Designing a nanobody against a pyridoxamine 5'-phosphate oxidase family protein

Our target is a pyridoxamine 5'-phosphate oxidase family protein from a Chloroflexota bacterium, possibly a single domain of it.

Target sequence: MIDWTEELLTQIEAFSRVALSYPGIDGYPVVLPLPLAFDRDKRCFTLPIPHQRPVPASMEQVSLTLLRYDEQMKGERYLLLYGHMTETGKDWTFTPSHVVLRQWRRRA

Starting nanobody: QVQLQESGGGLVQAGGSLRLSCAASERTFGIIMVGWFRQAPGREREFLAQIFGGGGGTYYAESVKDRTTISRDNAKNTVYLEMNNLNADDTGIYFCAALAVDPRRGFEPTDYWGQGTQVTVSS

Predicted starting complex, target first:
Amino acid sequence: MIDWTEELLTQIEAFSRVALSYPGIDGYPVVLPLPLAFDRDKRCFTLPIPHQRPVPASMEQVSLTLLRYDEQMKGERYLLLYGHMTETGKDWTFTPSHVVLRQWRRRA
Amino acid sequence: QVQLQESGGGLVQAGGSLRLSCAASERTFGIIMVGWFRQAPGREREFLAQIFGGGGGTYYAESVKDRTTISRDNAKNTVYLEMNNLNADDTGIYFCAALAVDPRRGFEPTDYWGQGTQVTVSS
């Protein structure tokens, strides 16, 4: 269960780039760069996925990786969201269920 | 699993340039982004640059952005780091790292690191 604090909401809104990841039906992972489109009130993301995207093998094993170019956070941190996606008309919606703040693991 | 191999290090004269390569060993993984880092002896690891997968943008550390370029050749599955006007403070081991999805691990993104390549800047 995500603790939707104001700090978390503000952190999400400070990210600029998003990568959607899901398992493809052909056995390969699909990774799609997308614009950040977060709905603060609904706590979900709009996914303007291209029409010709690879067919997902699962809508329940989805992750969204948030990346930023913020000088204060440097490029070493990212926000990893796990959840599911659903169709909403022409677009898809990502609903997170778990969030992890990550730093590049290899530390000297 | 993903294996990354850096190349292009070595001895460079001050004022010169470097061009490092980071090649990924397997196509079966989904690359989210690739970053370059360096570490000099007795110093903390320093982030240099990153490039977003799928033709996304780039981001550079402020300390090096005026002389550094990160780029990608999709056909070769290789990411490059170019840095100009080198000085002694640029000496260190340069690492590439990738955030990638491995389908054998349940599609959880994780970071993978190369072994590093030594760059030495001489006066």

Numbering runs sequentially along each chain, without an antibody scheme. The site on the target spans strands bearing Pro29, Val31, Leu67, Tyr78 and Leu80, along with nearby loops, one of which holds Trp104 among several arginines. All structures and outcomes here are computed predictions, and real binding may differ. Each variant is made from the best design so far, which we call the template.

1. We begin with T28L, G56A and F107G, which are predicted to diminish binding. In the template, binder Thr28 touches target Tyr28, and binder Phe107 rests on target Pro23 and Pro29. Glycine removes that ring, but the variant cannot be placed reliably, so the cause is uncertain.

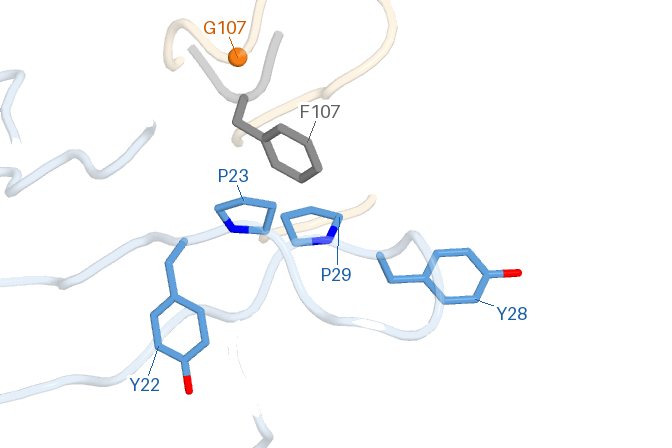
F107G near target Pro23 and Pro29, with the old side chain gray, the new one orange and target residues blue. In every panel, a dashed line is a polar contact in that particular model; some don't hold up in repeat predictions, and the text doesn't count them.

2. With F29I, Y59S and F107D, predicted affinity is far lower. Binder Tyr59 had lain against target Tyr69, Asp70, Lys74 and Gly75, while binder Phe107 had covered two prolines. No dependable complex emerges, though trading both rings for small polar groups plausibly costs packing.

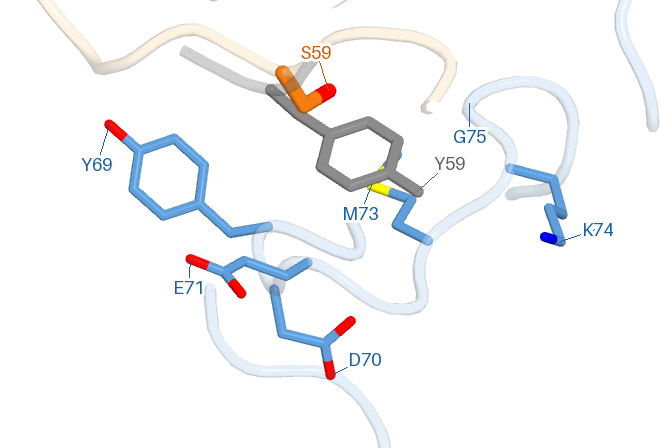
Y59S beside target Tyr69, Asp70, Lys74 and Gly75.

3. The variant with T28I, F29V and G56L ranks lower. Binder Val29 gains packing against target Tyr28 and Pro29, and binder Leu56 reaches target Pro33. However, binder position 28 lets go of target Tyr28, and binder Asp111 leaves target Trp104. These losses may outweigh the gains.

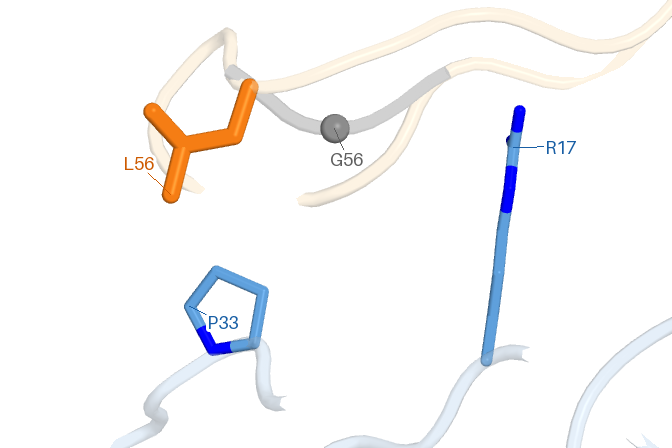
G56L with target Arg17 and Pro33.

4. Together, G56S, A97N and L99P are predicted to be severely damaging. Binder Ala97 and Leu99, in CDR3, had met target Trp104 and Tyr78 respectively. A polar amide may suit that aromatic patch poorly, and proline could distort the loop, but we have no trustworthy structure to check.

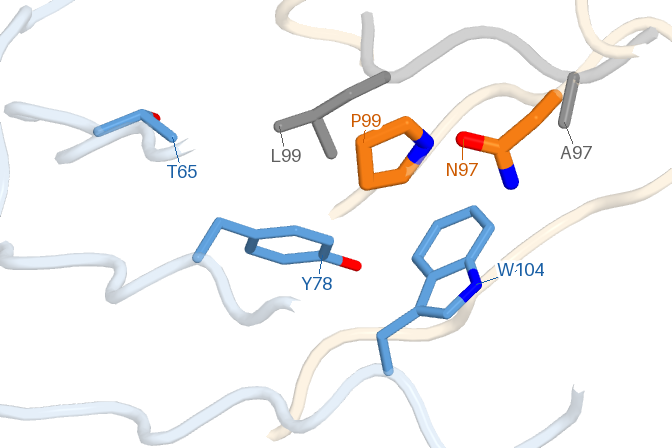
L99P and A97N near target Thr65, Tyr78 and Trp104.

5. Y59N alone is predicted to be tolerated, ranking about level with the template, which we keep. Asparagine still touches target Tyr69 but gives up the other loop contacts, including a hydrogen bond to the backbone of target Asp70. The binder's tyrosine thus seems dispensable despite its broad footprint.

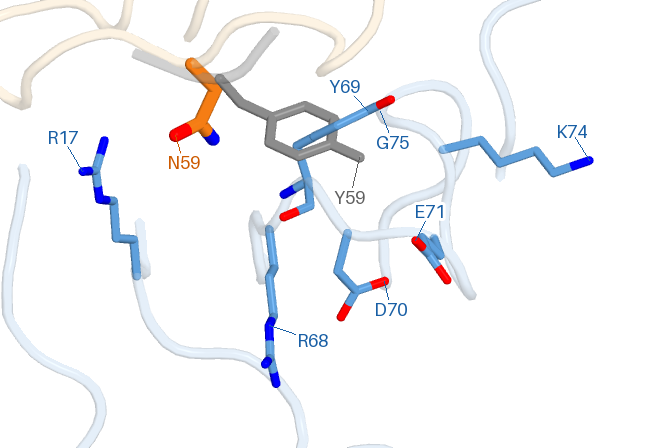
Y59N beside target Tyr69, Asp70, Lys74 and Gly75.

6. P109V is predicted to boost binding and enters the template. Proline had touched target Ser63 and Leu80; valine keeps the leucine contact and adds a backbone hydrogen bond to target Tyr82. Unlike proline, valine has a backbone NH to donate, which may explain the gain.

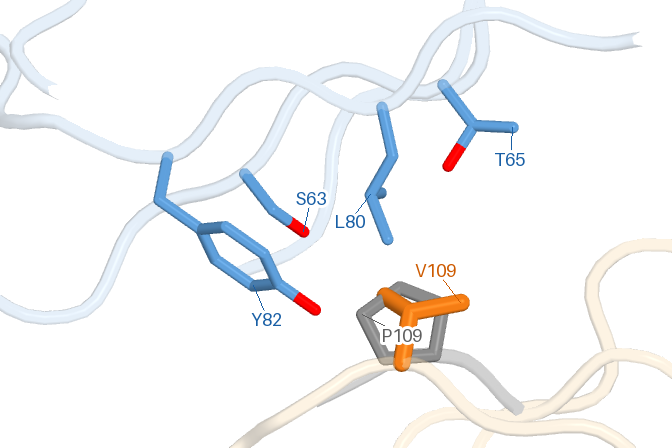
P109V with target Ser63, Leu80 and Tyr82.

7. Next come G56H, L99Q and G106L, and the variant ranks far lower, with no credible placement. Of the three binder residues replaced, only Leu99 had substantial contacts, against target Tyr78 and Trp104. Polar glutamine may fit badly there, although losing two flexible glycines could also matter.

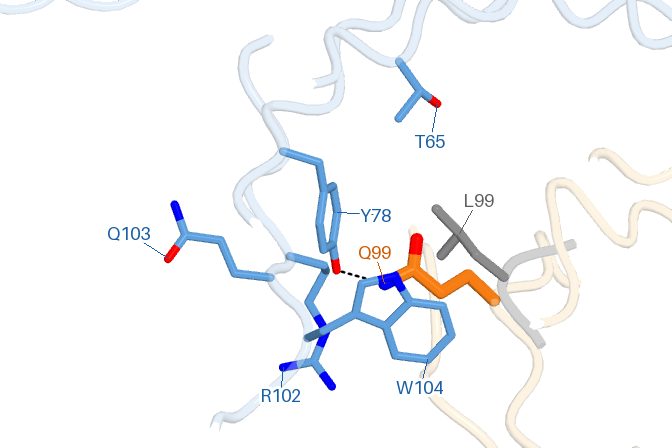
L99Q near target Tyr78 and Trp104.

8. With F107L alone, the nanobody is predicted to bind more weakly. Leucine keeps target Pro23 and picks up target Ser21, Tyr22, Gln61 and Val62, but loses Pro29. In this template, a flat ring against two prolines may be worth more than a wider spread of contacts.

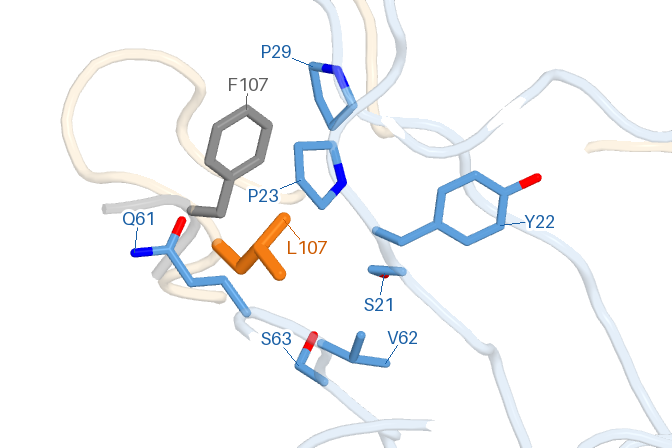
F107L among target Tyr22, Pro23, Pro29 and Gln61.

9. Combining G30S, F107L and V109P is predicted to diminish binding sharply. Binder Ser30 gains a hydrogen bond to the backbone of target Pro29, but binder Leu107 leaves that proline, and binder Pro109 forfeits the bond to target Tyr82. Leu107 and Pro109 each fared worse in single comparisons, so their costs probably accumulate.

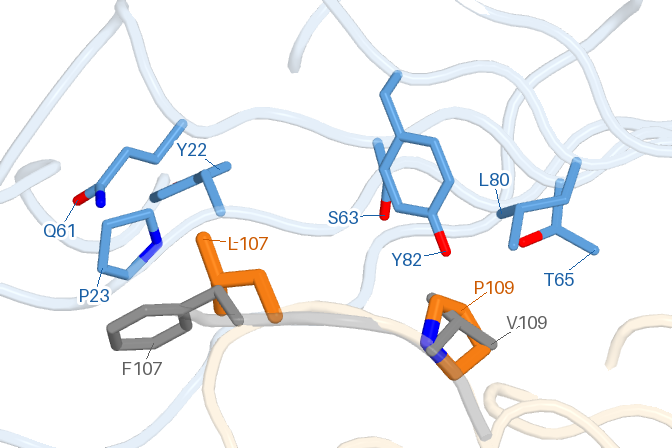
F107L and V109P near target Pro23, Leu80 and Tyr82.

10. For T28V, I32F and F52E, predicted affinity is much lower. Binder Glu52 trades packing on target Leu67 for a salt bridge to target Arg17, while binder Phe32 loses isoleucine's hold on target Val31 and Thr65. The nanobody shifts, and its bond to target Tyr82 disappears. The salt bridge apparently cannot make up for the disturbed fit.

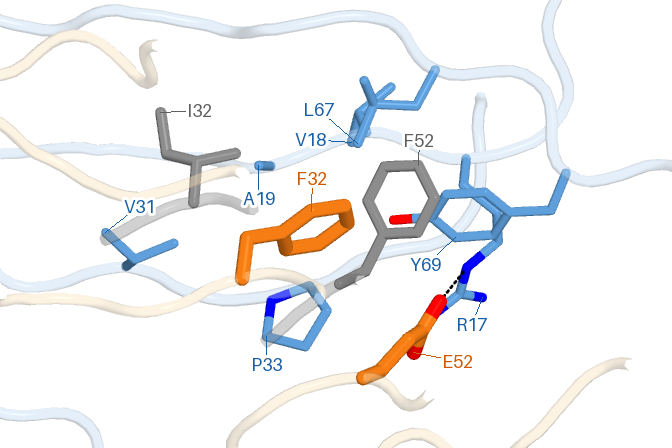
I32F and F52E with target Arg17, Val31 and Leu67.

11. With M33V, G54S and F107L, the variant is predicted to bind more tightly and becomes the template. Binder Val33 preserves methionine's contacts with target Leu67 and Trp104, binder Ser54 only grazes the surface, and binder Leu107 again leaves target Pro29. Elsewhere, CDR2 gains contacts with target Arg17 and Pro33. Since F107L alone ranked lower, the benefit probably depends on one or both of its companions, perhaps by letting CDR2 settle closer.

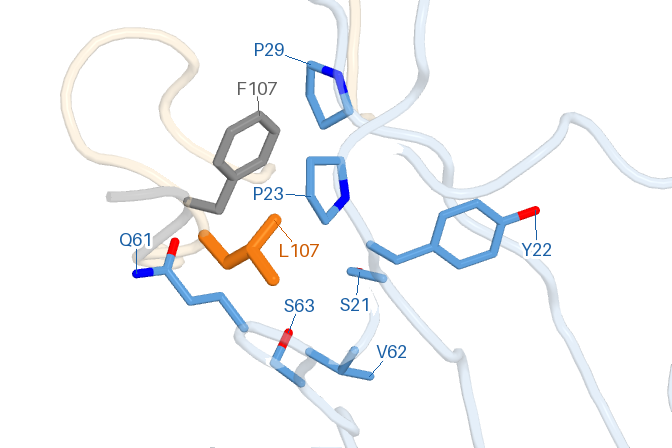
F107L beside target Tyr22, Pro23, Gln61 and Val62.

12. F29D, V101P and T110D are predicted to be advantageous, and all three carry forward. Binder Asp110 forms salt bridges with target Arg102 and Arg105, where threonine hardly made contact. Binder Pro101 keeps target Pro29 and adds Ser21 and Val31. Binder position 29 releases target Tyr28, which binder Arg27 now touches while pairing with target Asp26. Charge matching and closer packing may both contribute, but we cannot separate them.

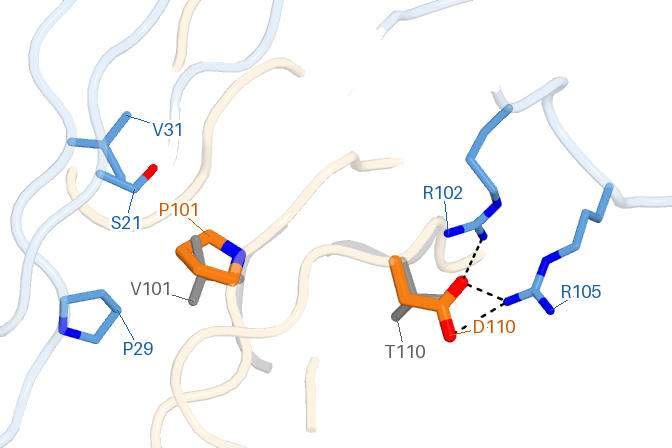
V101P and T110D with target Ser21, Pro29, Val31, Arg102 and Arg105.

13. R27W, I32H and L107V together rank far lower, and no reliable arrangement is found. The mutations remove the charge facing target Asp26, put a polar ring where isoleucine met target Val31, and shorten the side chain facing target Tyr22 and Pro23. Any of these could be responsible.

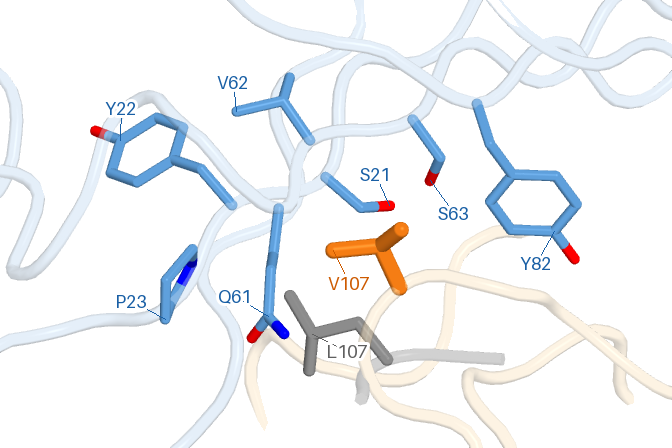
L107V laid onto the template's pose, near target Tyr22 and Pro23.

14. R27Y by itself is predicted to bind far more weakly. Tyrosine retains contact with target Tyr28 and adds packing and a hydrogen bond at target Pro29, yet the salt bridge to target Asp26 is gone. Binder Pro101 also slips off target Ser21. We can infer that arginine's charge matters more than the added contacts.

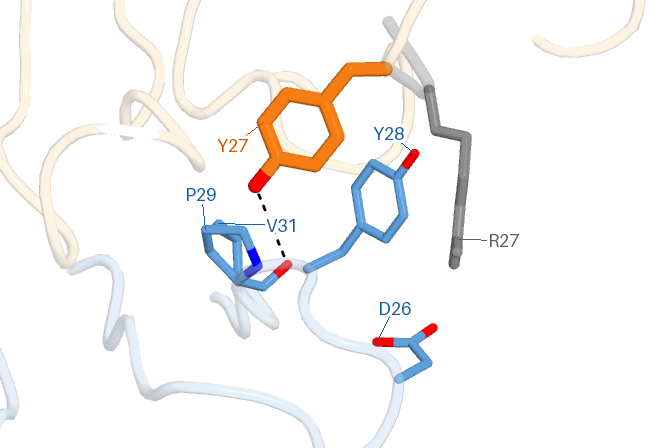
R27Y beside target Asp26, Tyr28 and Pro29.

15. D29E leaves predicted affinity about unchanged, so the template keeps aspartate. Either acid merely brushes target Val31, which may be why the extra length matters little. A new salt bridge between binder Asp110 and target Arg107 brings no evident net benefit.

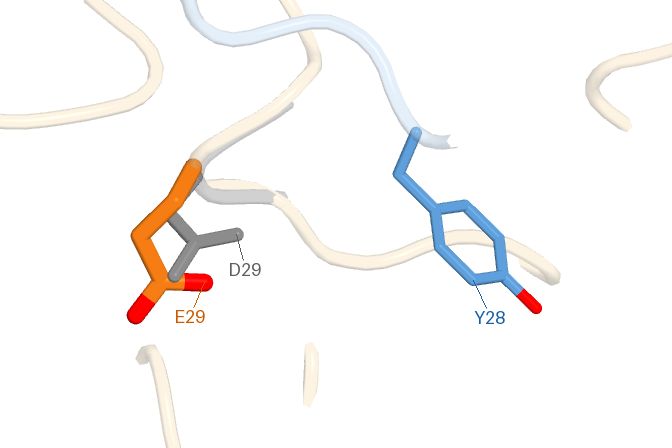
D29E near target Tyr28.

16. V33I, S54V and P103F are predicted to be damaging. Each adds packing: binder Ile33 against target Leu67, binder Val54 against target Pro33, and binder Phe103 against target Pro23 and Tyr28. The contacts do not explain this result.

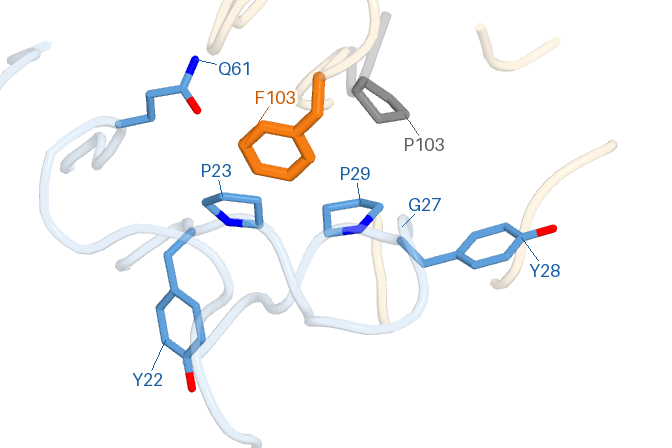
P103F with target Pro23, Tyr28 and Pro29.

17. With L99F, P101R and D110N, predicted affinity is far lower, and the binding geometry is unresolved. Binder Asn110 lacks the charge that paired with target Arg102 and Arg105. Binder Arg101 puts a long cation where proline fitted, and binder Phe99 may crowd target Tyr78 and Trp104. No single cause is isolated.

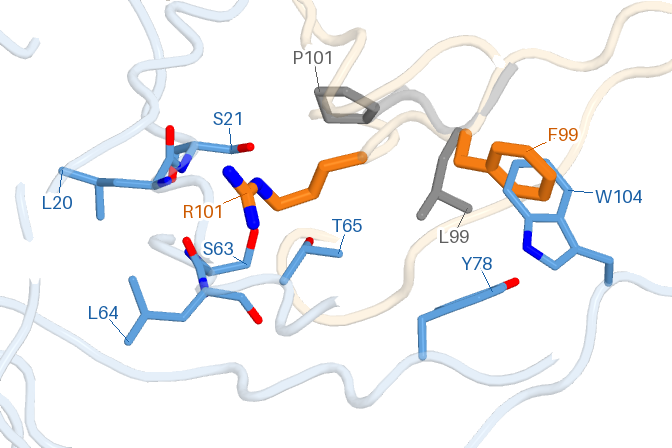
P101R and L99F laid onto the template's pose, near target Ser21, Tyr78 and Trp104.

The best design overall is variant 12, which ranks far higher than the start and has a confidently predicted interface. It carries F29D, M33V, G54S, V101P, F107L, P109V and T110D.

Final nanobody: QVQLQESGGGLVQAGGSLRLSCAASERTDGIIVVGWFRQAPGREREFLAQIFGSGGGTYYAESVKDRTTISRDNAKNTVYLEMNNLNADDTGIYFCAALAPDPRRGLEVDDYWGQGTQVTVSS

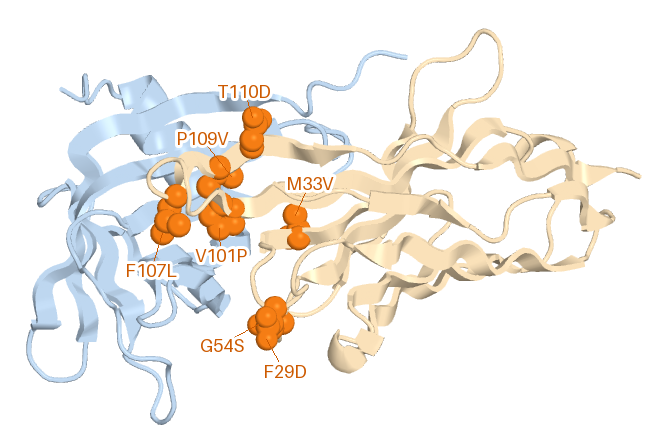
The whole final complex, with the target pale blue, the binder pale orange and side chains that differ from the start as orange spheres.

So what does this target want? The predictions favor a nonpolar center, with binder Val33, Phe37, Ala97, Leu99 and Trp113 gathered around target Trp104. Binder Ile32, Phe52, Pro101 and Pro103 cover the strands, and position 107 takes phenylalanine or, in the company of Val33 and Ser54, leucine. Most of these preferences rest on combined mutations.

Around that center, the predictions favor a positive side chain at binder position 27 for target Asp26, and acids at binder positions 110 and 111 for target Arg102 and Arg105. At binder position 109, they favor a small nonpolar residue whose backbone can hydrogen bond to target Tyr82. Single mutations support positions 27 and 109 most directly, and suggest some freedom at 29 and 59.

They disfavor polar residues or proline at binder position 99, rings at 32, very small side chains at 107, proline at 109 and the loss of paired charges. Extra contact alone is no assurance of higher predicted affinity.